Interviewer: What is the target, and where does the binder sit?

Designer: It is an SmpA/OmlA family protein from Algoriphagus, possibly a single domain of it. The binder, a nanobody, sits against a set of strands and their neighboring loops. All structures and binding effects here are computed rather than measured, so they may be mistaken.

Interviewer: The target sequence is: MKIRYIVLILVILGVGWFQYDQYQPNRNRENAEKVRLGMTSKEVLHFMGQPDKKSNLFASRVDADTTYQYRAPFASSDGIYISFDKQGRVIHIANE

The starting nanobody is: EVQLVESGGGVVQPGGSLRLSCAASGSISSNNSMAWYRQAPGKQRELVALIDSNGNAYSADSVKGRFTISRVNAKDTVYLQMNSLRPEDTALYYCYMVEFRRREFLSYWGQGTLVTVSS

Here is the predicted structure of the unmutated complex.
């Protein structure tokens, strides 16, 4: 089998893998446009699904912030971040 | 460092109005939200209203239709217009800011301004 056919097959598999890999990040970006300030974490999970990462920022005297991080599309920023207050309401949305 | 300074609290009769102001100073990211929280004696601090740098706003159900949050020109000053005040609105009101920079959230609290609704 000629070497150029092997290279072509590897390029096709690479392109296919990249498109598969980018499907969910593109959905995340579209779904994030539906998230509004004051939404509950349950409502955010309905629109966004389970986050790629959950983290707690440093707890305040009254509130412990929770952050959901979702993977963003290729060549965009490092992610989609949704921050919640202690009562589970969206207080900020960062979509770079 | 960001500092938040509240003003406009006081004593008012039921049905009255007050306007709270919060001025933010320091090095502030353009990507931020500002909010008002309140805490009555013996109760947990609760969210009253939120506004982001684009002007999108949220108000808690307990104050919806009576309180309006707004931001002006520099977007580092937030107001809470409080109308049709009730005795249950009596609380210490705190200005709050959350900003996003360098892939993390940073939060700041004011010292609070007292609102008393009493006949």
């Amino acid at each position: 089998m000629k070497i150029r056919y092997i290279v072509l097959i590897l390029v096709i598999l690479g392109v296919g893998w990249f498109q598969y890999d980018q499907y969910q990040p593109n959905r995340n970006r579209e779904n994030a446009e539906k998230v509004r300030l004051g939404m509950t974490s349950k409502e955010v999970l309905h629109f966004m699904g389970q986050p790629d990462k959950k983290s707690n920022l440093f707890a305040s005297r009254v509130d412990a912030d929770t952050t959901y991080q979702y993977r963003a599309p290729f060549a965009s920023s490092d992610g989609i971040y949704i921050s919640f207050d202690k009562q589970g309401r969206v207080i900020h949305i960062a979509n770079e | 460092e960001v500092q938040l300074v509240e003003s406009g609290g006081g004593v008012v009769q039921p049905g009255g109005s007050l306007r709270l102001s919060c001025a933010a100073s320091g090095s502030i990211s353009s990507n931020n939200s500002m909010a008002w929280y309140r805490q009555a004696p013996g109760k947990q601090r609760e969210l009253v209203a939120l506004i982001d740098s684009n002007g999108n706003a949220y108000s808690a159900d307990s104050v919806k239709g009576r309180f309006t949050i707004s931001r002006v020109n520099a977007k580092d000053t937030v107001y809470l217009q409080m109308n049709s005040l009730r005795p249950e609105d009596t609380a210490l009101y705190y200005c709050y800011m959350v900003e996003f920079r360098r892939r993390e959230f940073l939060s700041y609290w004011g010292q609070g301004t007292l609102v008393t609704v009493s006949s």

Numbering runs sequentially along each chain, with no antibody scheme. What touches what?

Designer: In CDR1, the binder's N31 and S33 hydrogen-bond to target H92. CDR2 covers target L37, while CDR3 lies across the target's strand residues Y81, I91 and H92.

Interviewer: Does the design with R103K and F105M outperform the start?

Designer: Yes, it is predicted to, and becomes the current lead. In CDR3, K103 gives up the arginine's salt bridge to target D78 and hydrogen bond to Y81. M105 leaves target T67 and Y81, but packs against L57 and F58 and forms backbone hydrogen bonds with L57 and A59. Engaging that loop may outweigh the losses, though neither change is tested alone.

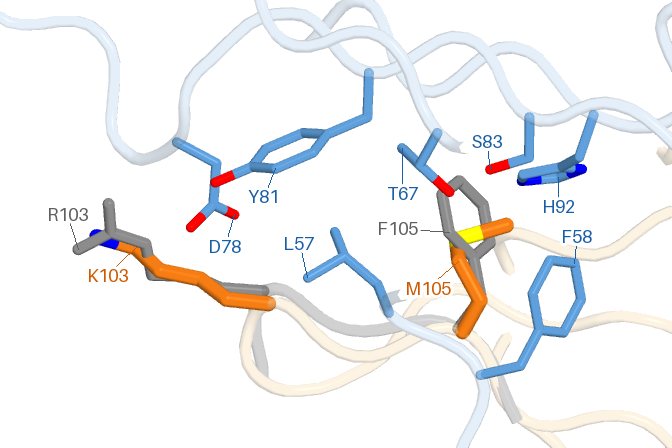
F105M and R103K near target L57, F58, D78 and Y81, with old side chains gray, new ones orange and target residues blue. Dashes in these pictures mark polar contacts in a single prediction; a bond that most other predictions lack is treated as absent in the text.

Interviewer: What is the expected outcome of S33Y, N56Y and S107V?

Designer: Probably much weaker binding, with no reliable pose. The binder's small S33 hydrogen-bonds to target H92 and the backbone of I91, where tyrosine might be too bulky. Binder N56 only grazes target L37 and S107 rests on F58, but their changes could also contribute.

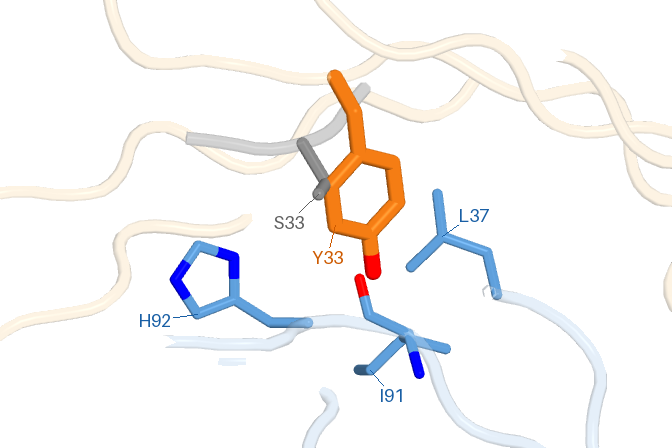
S33Y beside target L37, I91 and H92.

Interviewer: Do I51N, Y58K and F100L hurt or help?

Designer: They hurt badly in the prediction, leaving the placement uncertain. In the current lead, binder Y58 covers target L37 and G38, and F100 lies against D78, Y81 and A94. Losing both rings may cost too much packing. Binder I51 hardly meets the target.

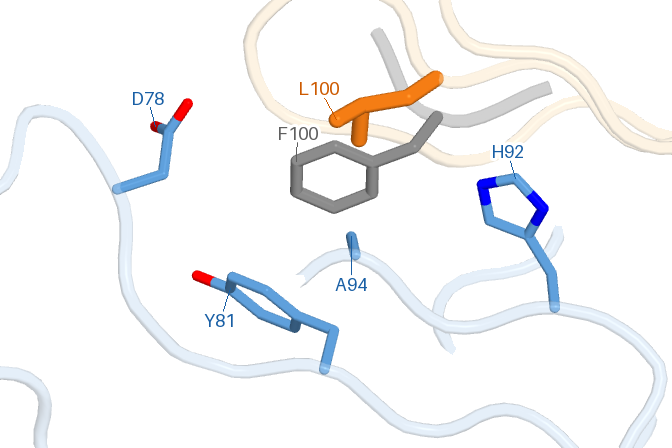
An overlay of F100L with target D78, Y81, H92 and A94.

Interviewer: Does Y58S, Y96H, F100M and L106F together beat the current lead?

Designer: No, it is predicted to fall far short, without a dependable pose. The same rings are replaced, and so is binder Y96, which packs against target I91. Smaller or more polar side chains plausibly cover these surfaces less well. Binder L106 only brushes target A59.

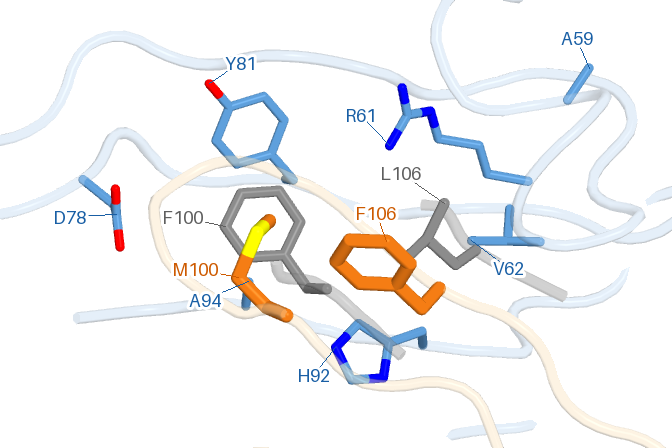
F100M and L106F near target A59, V62, Y81 and A94.

Interviewer: What should we expect from N32Q, L50V and S107L?

Designer: Probably unchanged binding, so the current lead stays. Binder position 32 remains marginal to target H92, V50 keeps the leucine's contact with L37 and I91, and L107 still meets F58. The framework's Y37 and L47 pick up packing on target I91, perhaps offsetting the smaller valine.

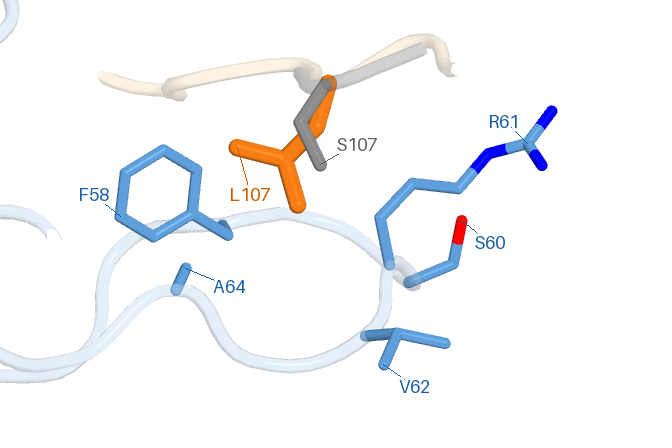
S107L beside target F58, R61 and V62.

Interviewer: Would F100Y with S107T help or hurt?

Designer: The pair is predicted to hurt greatly, and no convincing pose emerges. Tyrosine adds a hydroxyl to the ring packed against target Y81 and A94, and threonine adds a methyl beside F58. Since binder position 107 has just accepted leucine, I suspect F100Y more, though threonine's branching could matter.

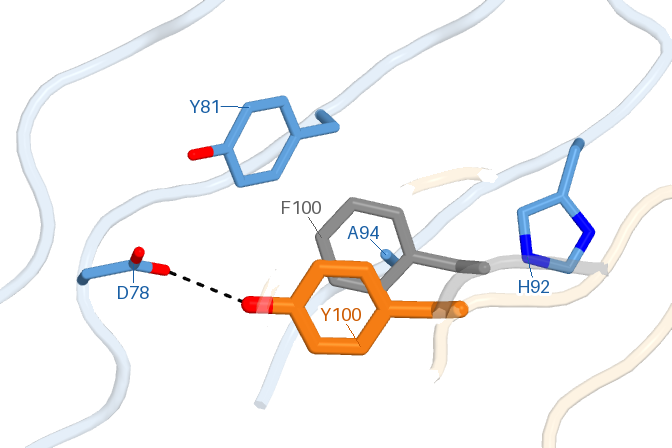
F100Y among target D78, Y81, H92 and A94.

Interviewer: Does a design with N32E, S33K, Y58N and L106Y do better?

Designer: No, it is modelled as far worse, with no settled pose. A long, charged lysine replaces the serine bonded to target I91 and H92, and the ring covering L37 and G38 goes. Either could be costly. Binder N32 and L106 have little contact to lose.

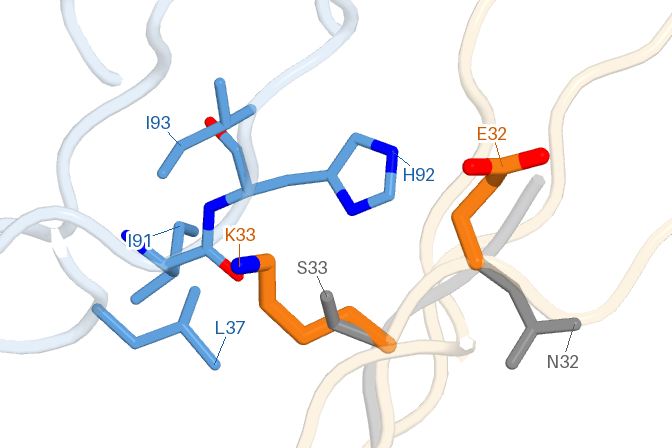
An overlay of S33K and N32E with target L37, I91 and H92.

Interviewer: What is the likely result of L50I and E104Y?

Designer: Predicted binding stays about level, and neither is kept. Binder I50 packs against target L37 and I91 as leucine does, while position 104 still only skims L57. Some packing elsewhere drops away with little apparent effect. This greasy patch seems to accept several aliphatic shapes.

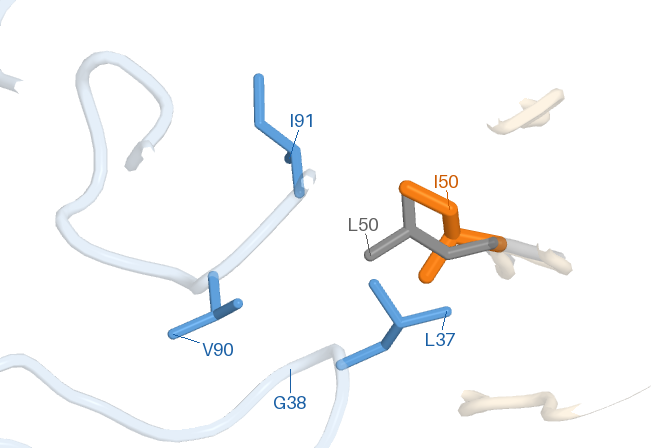
L50I beside target L37, G38 and I91.

Interviewer: Are S33N, L50N, F100M and K103M a help or a hindrance?

Designer: A severe hindrance, by prediction, with no trustworthy pose. Binder N50 brings a polar amide to the position facing hydrophobic target L37 and I91, and F100 again loses its ring. Those look likelier causes than the change at S33, which bonds to target I91 and H92, or at the peripheral K103.

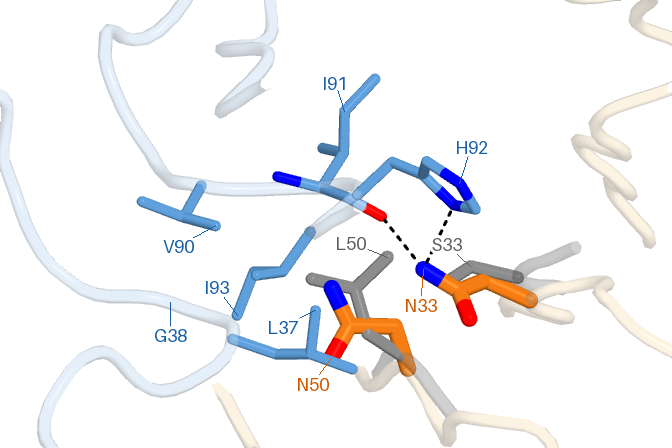
S33N and L50N near target L37, I91 and H92.

Interviewer: Does S53D, E104L and M105Y together outperform the current lead?

Designer: Yes, it is predicted to, and all three carry forward. Binder Y105 keeps the backbone bonds to target L57 and A59 and the methionine's packing, and adds a hydrogen bond to H92, even as binder S33 loses its own. L104 now packs on target L57, and L106 on A59. Binder D53 makes no lasting contact. Tyrosine's link between loop and strand, plus the greasier leucine, may explain the gain.

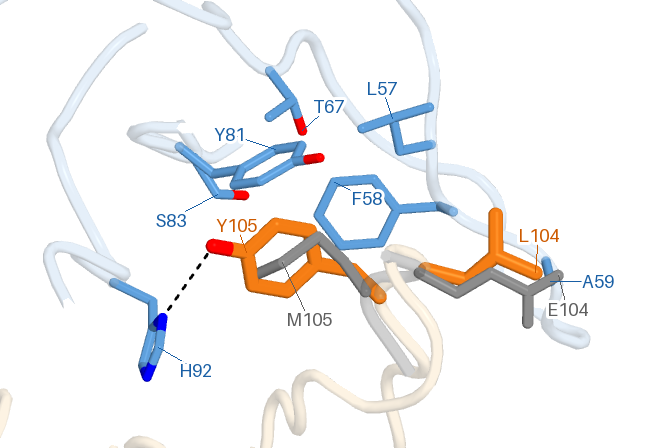
M105Y and E104L near target L57, F58, A59 and H92.

Interviewer: What is expected of Y105F, L106P and S107G?

Designer: Probably a large loss of binding, with the pose unresolved. This CDR3 stretch holds target L57, F58 and A59. Phenylalanine lacks the hydroxyl for target H92, proline constrains the backbone and glycine loosens it, so together they may disrupt the loop pairing.

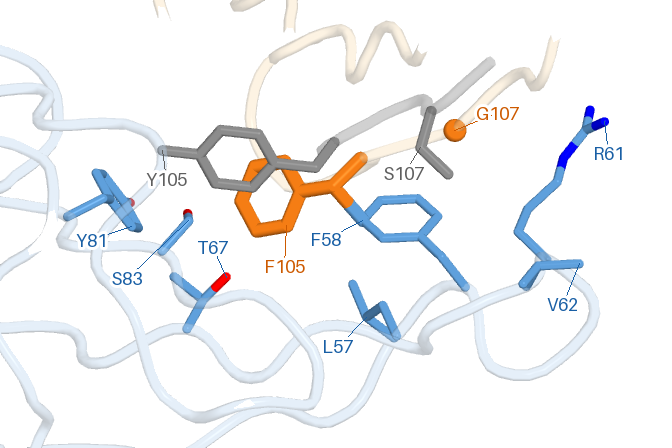
Y105F and S107G near target L57, F58, V62 and Y81.

Interviewer: Do Y58F, V98L and Y105F help or hurt?

Designer: They are predicted to hurt a great deal. Binder F105 packs against target T67 and Y81, but loses the hydrogen bonds to H92, L57 and A59. Binder L98 lets go of target F58, and L104 and L106 also release that loop. The binder's new F58 still covers target L37 and G38, so the damage seems to lie in CDR3.

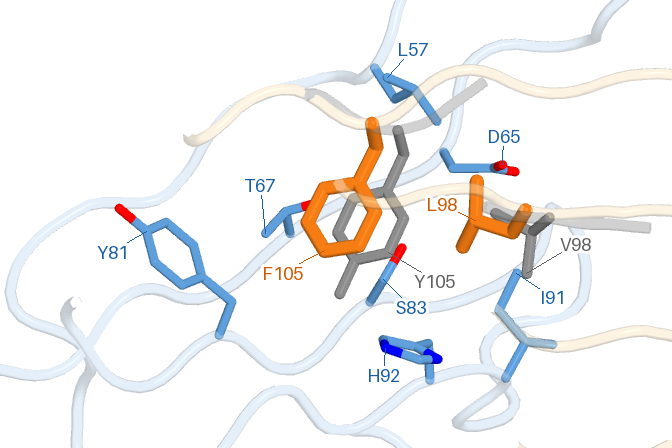
Y105F and V98L near target L57, T67, Y81 and H92.

Interviewer: Does the D52G, V98Q and Y108G design come out ahead?

Designer: No, it is predicted to trail far behind, in a different pose. Binder G52 loses the aspartate's contact with target L37. Q98 leaves target F58 and I91 and hydrogen-bonds to the backbone of I93, so a polar side chain may suit the original spot poorly. Binder position 108 has no stable contact either way.

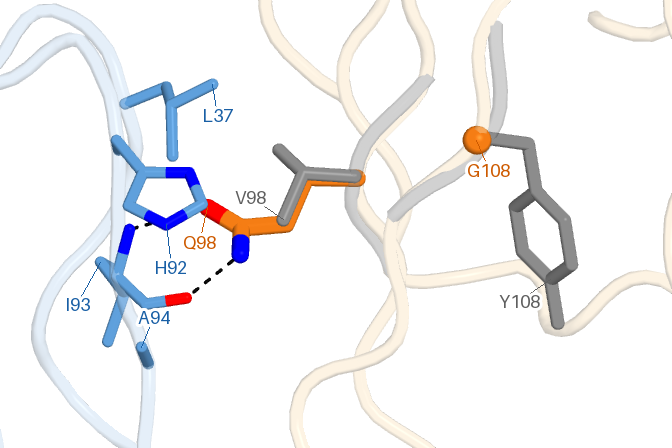
An overlay of V98Q and Y108G with target L37, H92 and I93.

Interviewer: What outcome do you expect from A57V, V98N and F100Y?

Designer: Probably greatly diminished binding, again in another pose. Binder N98 also bonds to the backbone of target I93, while Y100 leaves Y81, H92 and A94 for E33. Binder position 57 stays out of steady contact. New contacts apparently do not make up for leaving the original site.

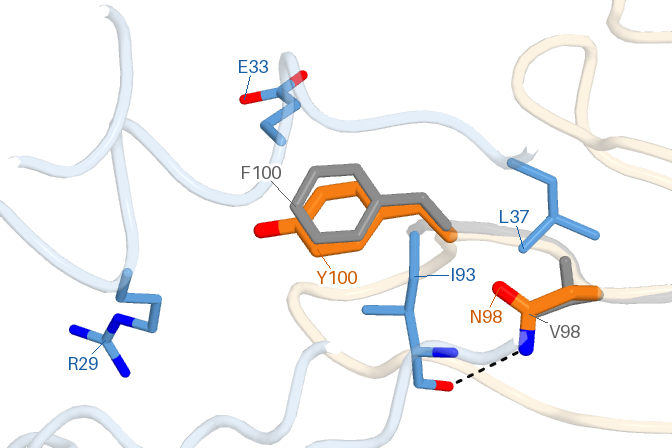
An overlay of F100Y and V98N with target E33, L37 and I93.

Interviewer: Would N31D, R102D, Y105F and S107G hurt or help?

Designer: They hurt in the prediction, clearly though less drastically. Binder D31 keeps the hydrogen bond to target H92, and position 102 has no regular partner. F105 again settles on the strands without its bonds to target L57, A59 and H92, while G107 and V98 lose target F58. Release of that loop is again the likely cost.

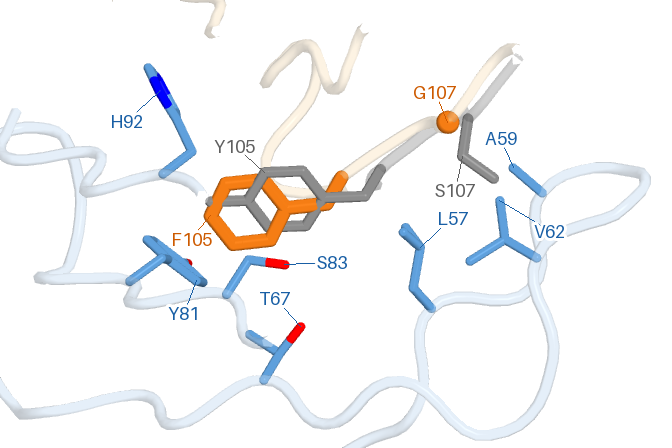
Y105F and S107G near target L57, A59, Y81 and H92.

Interviewer: Does S33N, L50I, E99Q and R101V together surpass the current lead?

Designer: Yes, it is predicted to, and takes over with all four changes. Binder N33 keeps the bond to target I91's backbone, so asparagine can fit there, and I50 keeps L37 and I91. Binder Q99 and V101 lack steady contacts, like the residues they replace. V98 trades target I91 for H92, and some loop packing is lost. These contacts do not explain the gain.

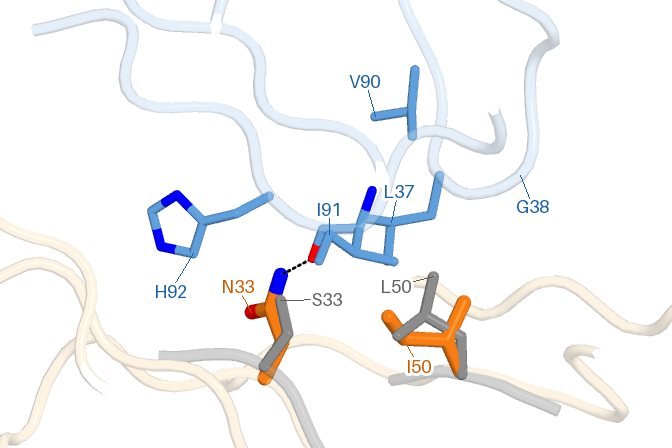
L50I and S33N beside target L37, I91 and H92.

Interviewer: What is the forecast for N33G, D52R, Y58W and V98L?

Designer: Probably far poorer binding, with a changed pose. Binder G33 loses the bond to target I91, and R52 reaches R36 as well as L37. Binder W58 leaves target L37 and G38 for Q87 and R89, and L98 leaves target F58. The larger side chains may not fit the original arrangement.

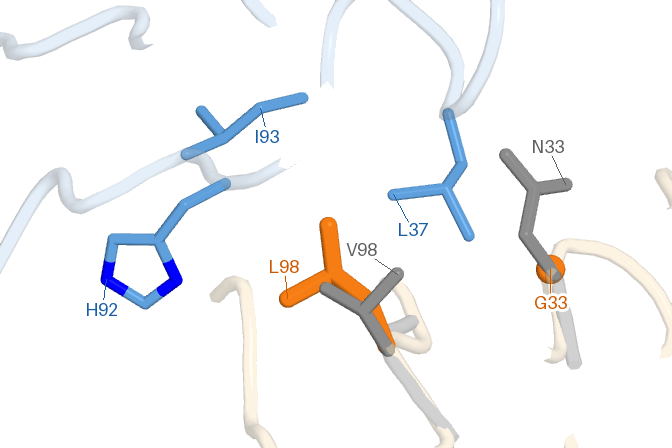
An overlay of V98L and N33G with target L37, H92 and I93.

Interviewer: Do Y58S, F100Y, K103V and S107N help or hurt?

Designer: They are predicted to hurt heavily. Binder S58 bonds to target L37's backbone, but loses the tyrosine's packing and its hydrogen bond to R89. Y100 slips from target Y81 and A94 to H92, and N107 exchanges target F58 and D63 for V62. Binder position 103 stays marginal. With several anchors disturbed, no single change can be blamed.

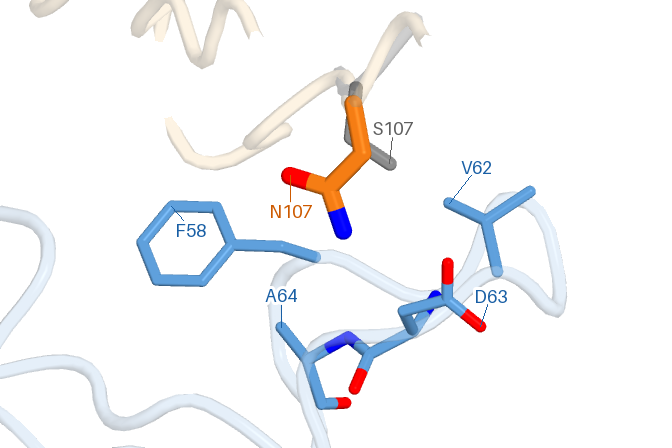
S107N near target F58, V62 and D63.

Interviewer: Which design is best overall?

Designer: The one carrying S33N, L50I, S53D, E99Q, R101V, R103K, E104L and F105Y relative to the start. It is predicted to bind far better than the starting nanobody, with a confidently modelled interface.

Its sequence is: EVQLVESGGGVVQPGGSLRLSCAASGSISSNNNMAWYRQAPGKQRELVAIIDDNGNAYSADSVKGRFTISRVNAKDTVYLQMNSLRPEDTALYYCYMVQFVRKLYLSYWGQGTLVTVSS

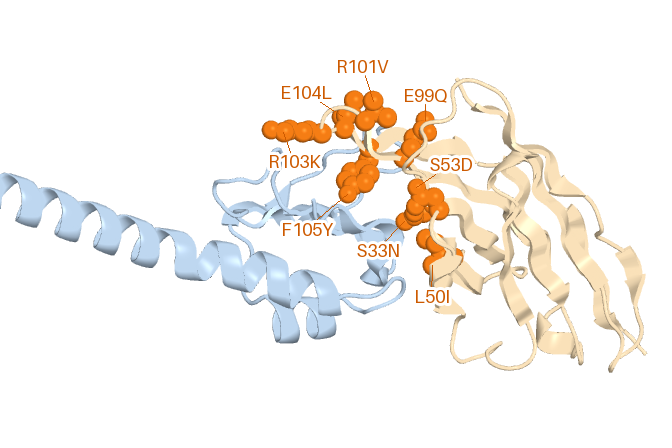
The whole complex, with the target pale blue, the binder pale orange and side chains that differ from the start as orange spheres.

Interviewer: What does this target want from a binder?

Designer: The predictions favor a CDR3 that holds both the target's L57 to A59 loop and its strands. Tyrosine at binder position 105 does this through backbone pairing, packing and a hydrogen bond to target H92. Around it they favor a compact valine at 98 against target F58 and H92, phenylalanine at 100 on Y81 and A94, and serine at 107 bonding to D63.

On the target's L37 and I91 patch, they favor an aliphatic residue at binder position 50, tyrosines at 58 and 96, and serine or asparagine at 33 for the I91 backbone. In the framework, binder Y37 and W109 add hydrogen bonds to target D85 and D63.

They disfavor replacing binder Y58, V98 or F100, putting bulk at 33 or a polar group at 50, and removing the hydroxyl of Y105. Those changes all come in combinations, so each warning is an inference.